# Reading a minibinder's interface with BaeB

The target is BaeB, a putative zinc-dependent hydrolase of bacterial polyketide biosynthesis, and the binder is a helical, 79-residue minibinder.

Target sequence: MKVVLLNKNNTVYTSNAYLVLGNWNRLEDINTLIDVGADGSIISEIENVHSGVGKNKVDQIILTHNHFDHTKNLAAIKKQYNTKVYAFSPGDFVDELLKDGQMISIADMVFQVIHTPNHSSDSICLYCEEEGVLFSGDAPLRITSISGSYSNDFIRTIERLHRLNIRTIYSGHDLPLKKGVKEMLEMTLKNVKTARLLMMI

Starting binder: MPSEARELLEALRAFARQQGMSERELRDFIDAARNSRDRQHLRRFYDFLMRNPEFRRRHGRIIDEIRSLEAFKRLLRAA

Backbone model:
Amino acid sequence: MKVVLLNKNNTVYTSNAYLVLGNWNRLEDINTLIDVGADGSIISEIENVHSGVGKNKVDQIILTHNHFDHTKNLAAIKKQYNTKVYAFSPGDFVDELLKDGQMISIADMVFQVIHTPNHSSDSICLYCEEEGVLFSGDAPLRITSISGSYSNDFIRTIERLHRLNIRTIYSGHDLPLKKGVKEMLEMTLKNVKTARLLMMI
Amino acid sequence: MPSEARELLEALRAFARQQGMSERELRDFIDAARNSRDRQHLRRFYDFLMRNPEFRRRHGRIIDEIRSLEAFKRLLRAA
Repeated sequence: MKVVLLNKNNTVYTSNAYLVLGNWNRLEDINTLIDVGADGSIISEIENVHSGVGKNKVDQIILTHNHFDHTKNLAAIKKQYNTKVYAFSPGDFVDELLKDGQMISIADMVFQVIHTPNHSSDSICLYCEEEGVLFSGDAPLRITSISGSYSNDFIRTIERLHRLNIRTIYSGHDLPLKKGVKEMLEMTLKNVKTARLLMMI
Repeated sequence: MPSEARELLEALRAFARQQGMSERELRDFIDAARNSRDRQHLRRFYDFLMRNPEFRRRHGRIIDEIRSLEAFKRLLRAA
């Protein structure tokens, strides 16, 4: 698969948005927009991406969660490309609900939906085992301090992600993380477990 | 309410309108950032705001009152 990062404008507060394409732009590939950002330039950016002759630019939209900076362009993009919108919770312009553990086709790959309710109750990650790719949205995967308070559900979420073979993270606001993913998740897991243990004392 | 807190609130409302945010969306976004387990959520918005040329041009007076994230948080709490 190919991942194209969109919405890099300094004048609008926006999340990252990702257009995910197959390696050979095949007709059967499911061109997927993961989040839609808040900068209206996203449509011209999408139109400038080469997606192959006779192929739609966007076949589906998946929202990582419902915050404004990830969803503002939803009405315009849905009107432009006439595509289905998937999310974990109901919302404006959402067509279908995703479930934890659900498998979904994105580009030329298969991803697992992982419910990660921390940043928001409707937050998800999308995991591709074959490529070792995670789209994390705004999930707080880098925790460097033991001074916080973390629920058992959050710790189980980090344990679940730590068991995966994640090599690359495409997050909601940062540059792609392509090195040290296992080390970061291991550090995060150790820190949140230590913080919980200190609370019990 | 302190005059600086009122001035910040008015600046944020004007900026939110320019961004296409309603007052409810602005409030919900700030509240979510405060309640998020991602402790950098409000910092991301603050850093964006302080780097934004339009915000700096239109609201230069409030920039001096929010020189740190902690000053920003204090004024938001007071508003």

The binder sits mostly against target loops. Its Q19 and F48 meet the target's N10–Y13 stretch, M21 and E25 rest on target F68, and H41 and R44 lie against target H119 and H173.

Every structure and outcome here is computed by comparing predicted interfaces, not measured. Each step mutates the parent, the best binder so far.

## Step 1

F45→Y, F48→V and N52→Q alter residues facing target N10–Y13: both phenylalanines pack there, while N52 only grazes it. The trio is worth a look, because it is predicted to impair binding sharply. No reliable placement emerges, so the parent stays. Valine may be too short to replace the F48 ring.

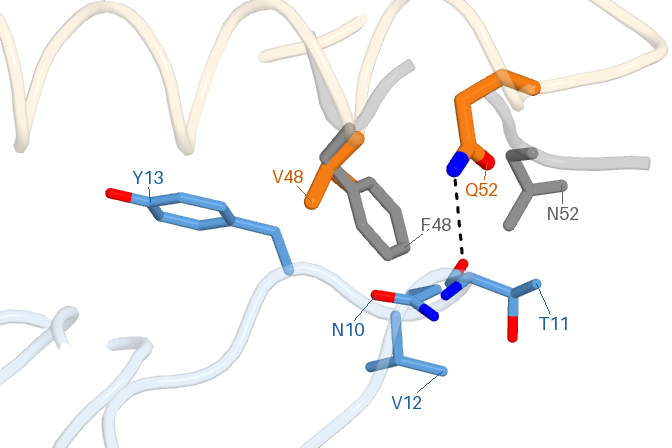
F48→V and N52→Q beside target N10–Y13, with old side chains gray, new ones orange and target residues blue. Only one of the repeated predictions is pictured each time, with dashes for its possible hydrogen bonds; the text goes by what most predictions agree on, which may be fewer bonds.

## Step 2

H41→N and R44→S replace residues lying against target H119 and H173, and N52→Q is tried again. My read is a probable gain in predicted affinity, and this becomes the parent.

N41 hydrogen-bonds to target H119 and D138, S44 still touches H173, and Q52 bonds to the N10 backbone. Binder R43 gains a salt bridge with target D174, although F29 leaves target Y13. Smaller polar side chains may let helix 3 settle closer.

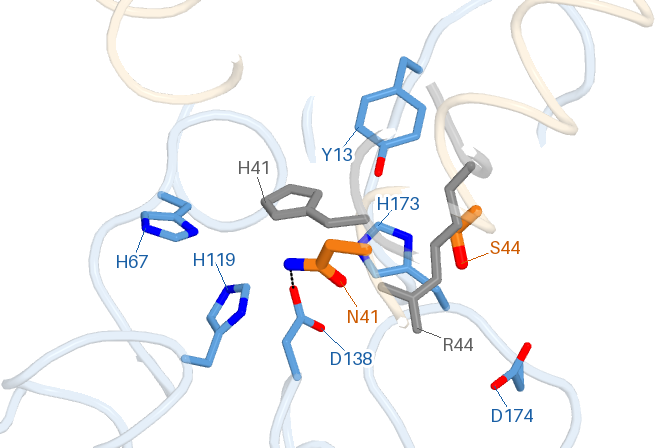
H41→N and R44→S near target H119, D138 and H173.

## Step 3

Q19→M, R43→S and F48→K replace, respectively, a hydrogen-bonder to the target's T11 and Y13 backbone, the partner of target D174, and the ring on target T11–Y13. Relative to the parent, the modelled interaction is much weaker. The discarded variant has no dependable pose, plausibly because each replacement lacks the chemistry of the old contact.

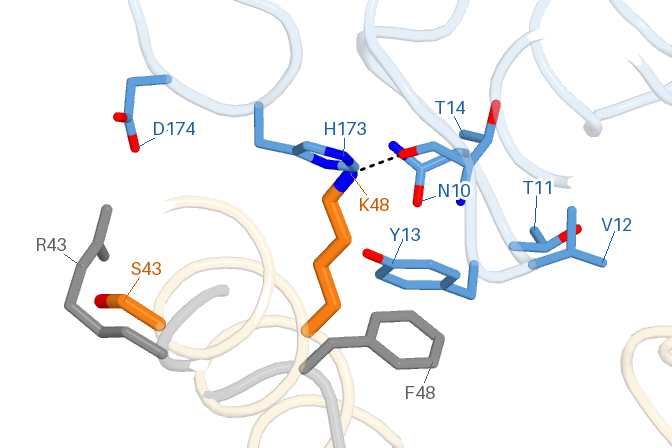
F48→K and R43→S with target N10–T14, H173 and D174.

## Step 4

Before D28→Q, R37→L and F45→A, D28 has no lasting contact, R37 brushes target N118, and F45 rests on target Y13. This set deserves attention, because it is predicted to improve binding greatly. All three carry forward.

L37 nestles against target N118, P140, Y150 and F154, a largely nonpolar patch that should suit leucine. Q28 lies against target H67 and F68, bonding to the latter's backbone. A45 hardly reaches target Y13, but binder F29 returns to it. The credit cannot be divided among the mutations.

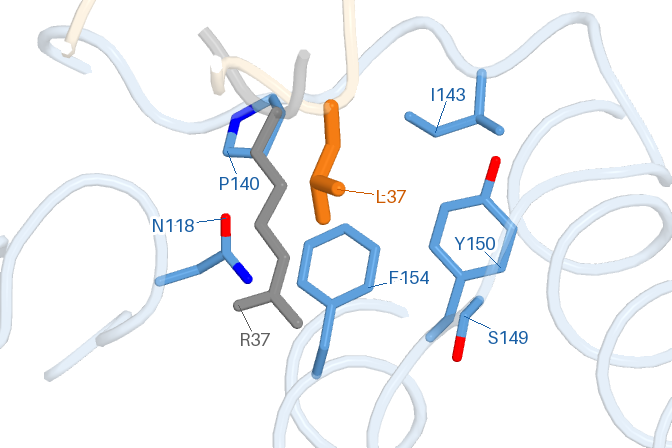
R37→L among target N118, P140, Y150 and F154, with the old binder laid onto the new pose.

## Step 5

Q19→R and N41→R replace residues that hydrogen-bond to the target's T11 backbone and D138, while A32→V enlarges one skimming target H119. I read this as a likely large loss in predicted affinity. No trustworthy pose results, perhaps because the added bulk crowds the interface, and the parent stands.

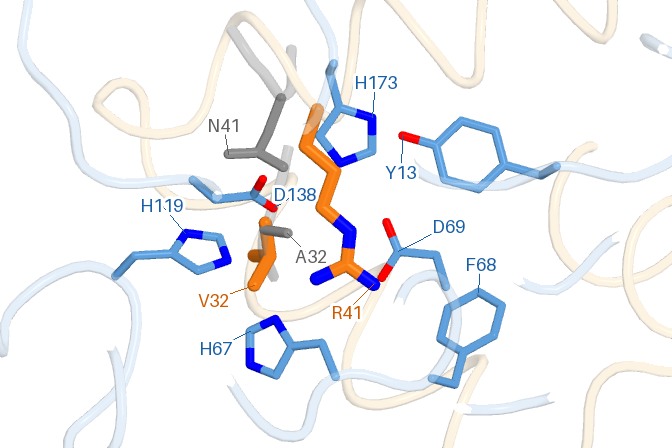
N41→R and A32→V near target H67, H119 and D138, with the variant laid onto the earlier pose.

## Step 6

Q19→W again changes the partner of target T11. It comes with M21→I, on target F68, and D38→Y, which contacts target P140, R142 and the L141 backbone. The predicted interaction is far weaker than the parent's, so none is kept.

W19 packs against target V12 and Y13 without the old hydrogen bond, I21 stays on F68, and Y38 shifts toward N118 and H119. Binder E25, Q28 and S44 lose contacts, suggesting that the large rings displace the binder.

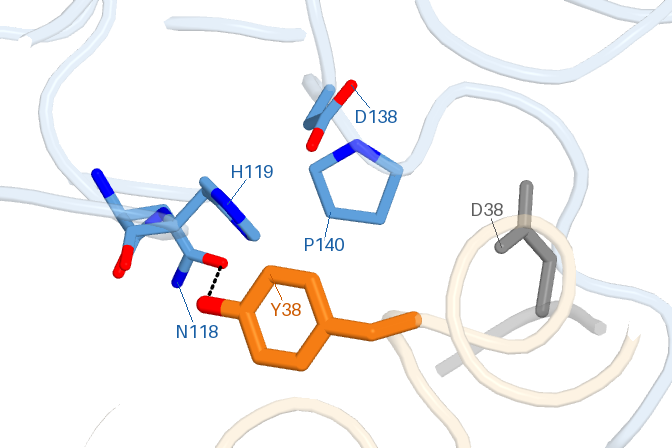
D38→Y near target N118, H119 and P140, with the old binder laid onto the new pose.

## Step 7

A32→G trims the residue near target H119, S44→T changes one now hydrogen-bonded to target Y13 and H173, and F48→I replaces the ring on T11–Y13. These merit a look, because they are expected to impair binding badly. The parent remains.

G32 makes no lasting contact, and I48 keeps the old partners. T44 loses the bond to target Y13, and binder Q40 its bond to target S171. Branching near the backbone may disturb helix 3's fit.

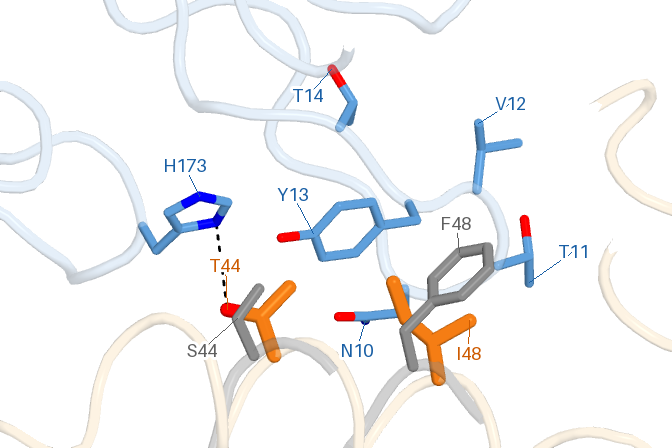
F48→I and S44→T against target N10–T14 and H173.

## Step 8

E25→P replaces a residue that rests on target F68 and forms a salt bridge with K72. A32→L and F48→M accompany it, near target H119 and on T11–Y13. My reading is a probable steep drop in computed affinity. The variant finds no convincing placement and is dropped. Proline cannot make the salt bridge and may distort helix 2.

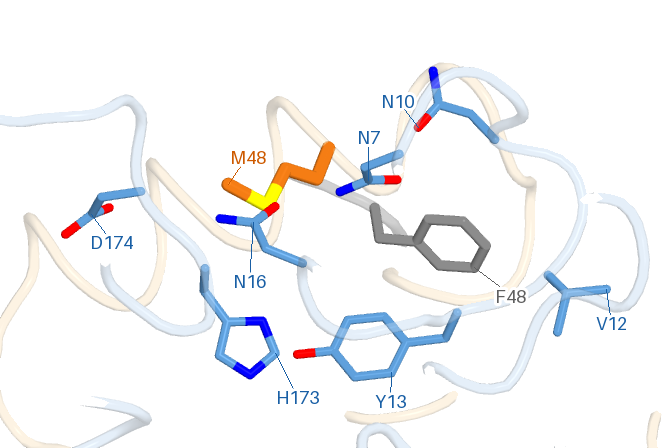
F48→M near target N10, V12 and Y13, with the variant laid onto the earlier pose.

## Step 9

Q19→R returns at target T11, with F29→H at a ring touching target Y13 and F68, and A45→M at the edge of Y13. Compared with the parent, which stays, modelled binding is much weaker.

H29 gains hydrogen bonds to target Y13 and D69, but R19 and M45 make only glancing contact. Losing Q19's bond and making position 29 more polar may outweigh those gains.

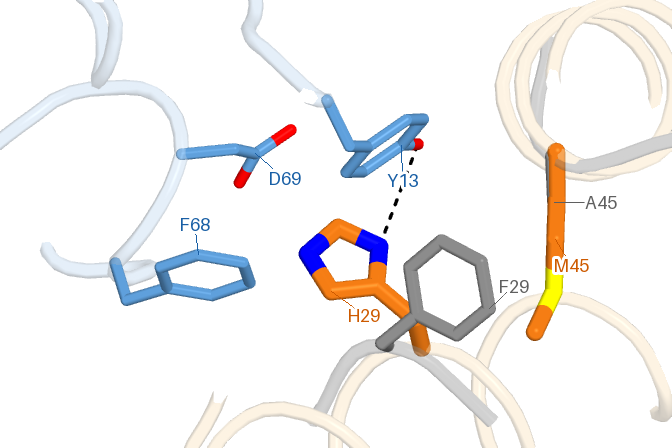
F29→H and A45→M with target Y13, F68 and D69.

## Step 10

E25→K reverses the charge facing target K72, Q28→F replaces the bond to the target's F68 backbone, and D38→N neutralizes the residue beside target R142. The combination is instructive, because it is predicted to harm binding severely. No reliable pose appears, and the parent holds. Repulsion between the two lysines could contribute.

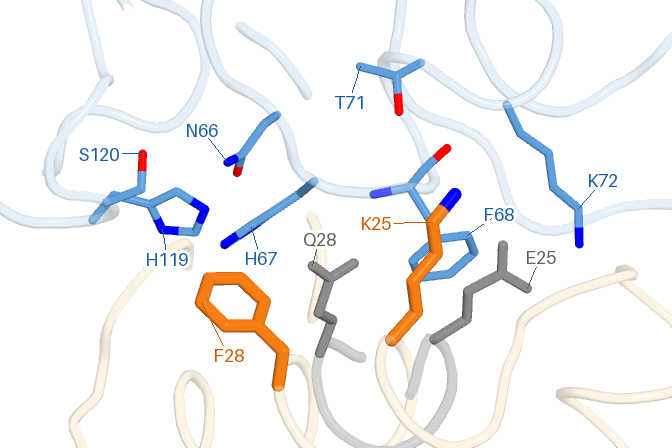
Q28→F and E25→K near target H67, F68 and K72, with the variant laid onto the earlier pose.

## Step 11

Q28→D and S44→R restore starting residues at target H67/F68 and Y13/H173, while D38→S shortens the contact with target L141 and R142. I read a probable large loss in modelled affinity, and the variant is set aside.

D28 scarcely reaches target H67, and S38 retains only P140. R44 forms a salt bridge with target D174, but binder Q40 loses its bonds to target S171–H173, possibly crowded out by arginine.

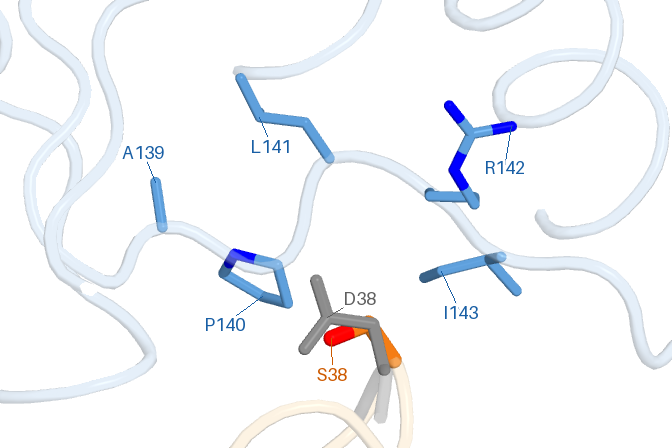
D38→S beside target A139–I143.

## Step 12

Q18→D and I63→V change residues without lasting target contact, and A32→S changes the one skimming target H119. Relative to the parent, the predicted interaction is stronger, and all three are kept.

S32 hydrogen-bonds to target H67, while D18 and V63 remain out of contact. A small hydroxyl plausibly suits this histidine-lined spot, though the other mutations could contribute indirectly.

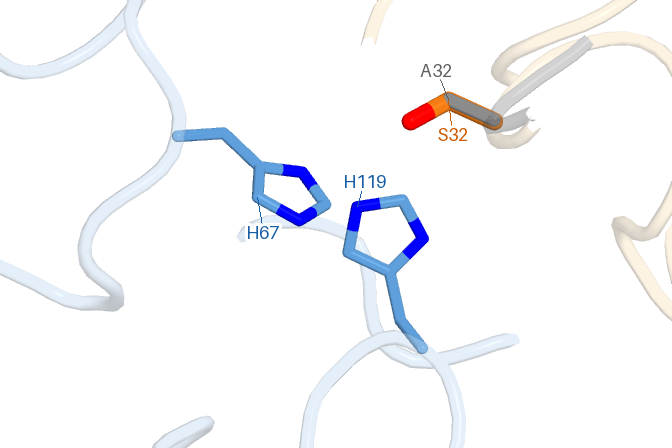
A32→S with target H67 and H119.

## Step 13

L37→R alters the residue on the target's P140/Y150/F154 patch, N41→H one now only brushing target H119, D138 and their neighbors, and L69→P one without target contact. These repay a look, because they are predicted to impair binding heavily. The parent is retained.

R37 bonds to the target's S149 backbone but loses F154. H41 presses against target D138 and H173, and binder Q40 loses its bonds to S171–H173. Histidine may crowd that site, and proline may disrupt helix 6.

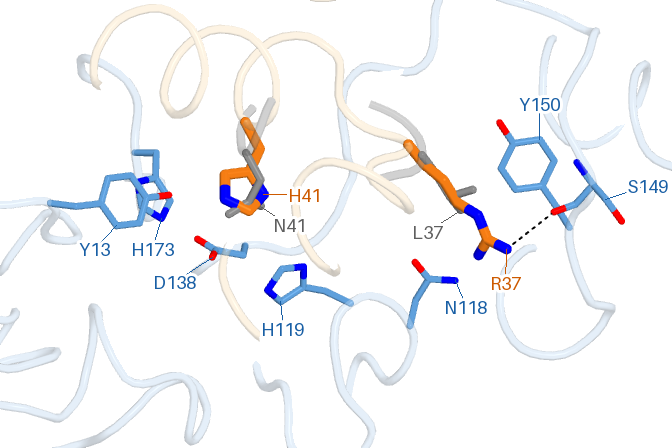
L37→R and N41→H near target N118, D138, Y150 and H173.

## Step 14

Q40→N shortens the residue bonded to target S171 and the G172 and H173 backbone. L42→A and S68→T change residues with no lasting target contact. My read is a probable major loss in predicted affinity, leaving the parent in place.

N40 bonds to target D174 instead, and binder S44 leaves target Y13. Asparagine seems too short for the old bonds, though losing leucine could also loosen the binder's fold.

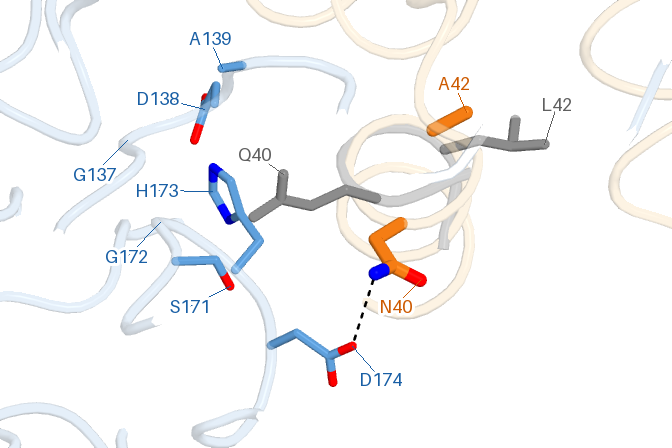
Q40→N and L42→A with target G137–A139 and S171–D174.

## Step 15

S32→K, N41→R and F48→Y enlarge residues at target H67, beside H119/D138, and on T11–Y13. Against the parent, the computed interaction is far weaker, so these are discarded.

K32 forms salt bridges with target D69 and D138, R41 bonds to H119 and nearby backbone, and Y48 bonds to the Y13 backbone. Yet binder Q40 loses its hold on target G172 and H173. The long side chains may gain contacts at the expense of overall fit.

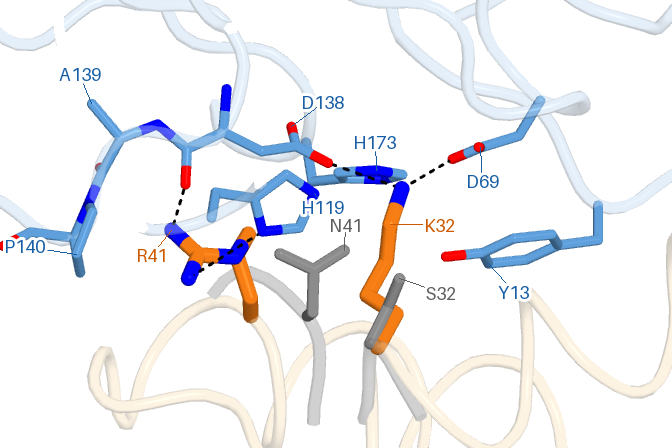
S32→K and N41→R among target D69, H119, D138 and H173.

## What this target wants

The best design combines steps 2, 4 and 12, and is predicted to bind far better than the start, with a confidently modelled interface.

Final binder: MPSEARELLEALRAFARDQGMSERELRQFIDSARNSLDRQNLRSAYDFLMRQPEFRRRHGRIVDEIRSLEAFKRLLRAA

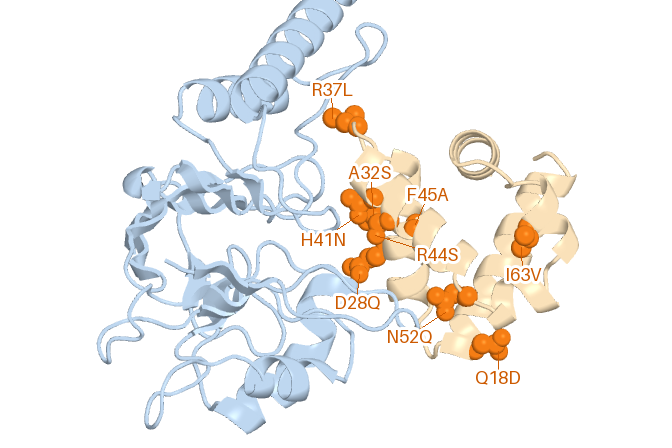
The final complex, target pale blue and binder pale orange, with side chains that differ from the start as orange spheres.

Because mutations always came in groups, individual preferences are inferences. The predictions favor nonpolar binder side chains on the target's nonpolar surfaces: L37 on P140, Y150 and F154, F48 on T11–Y13, F29 on Y13, and M21 on F68.

They favor glutamines that reach target backbone: Q19 to T11, Q28 to F68, Q40 to G172 and H173, and Q52 to N10. Binder E25 and R43 complement the charges of target K72 and D174, while binder D38 holds the L141 backbone.

Near target H67, H119 and H173, they favor small polar residues, namely the binder's S32, N41 and S44. They argue against bulk at those positions, helical prolines, replacing Q19 or F48, and new contacts that cost Q40 its hydrogen bonds.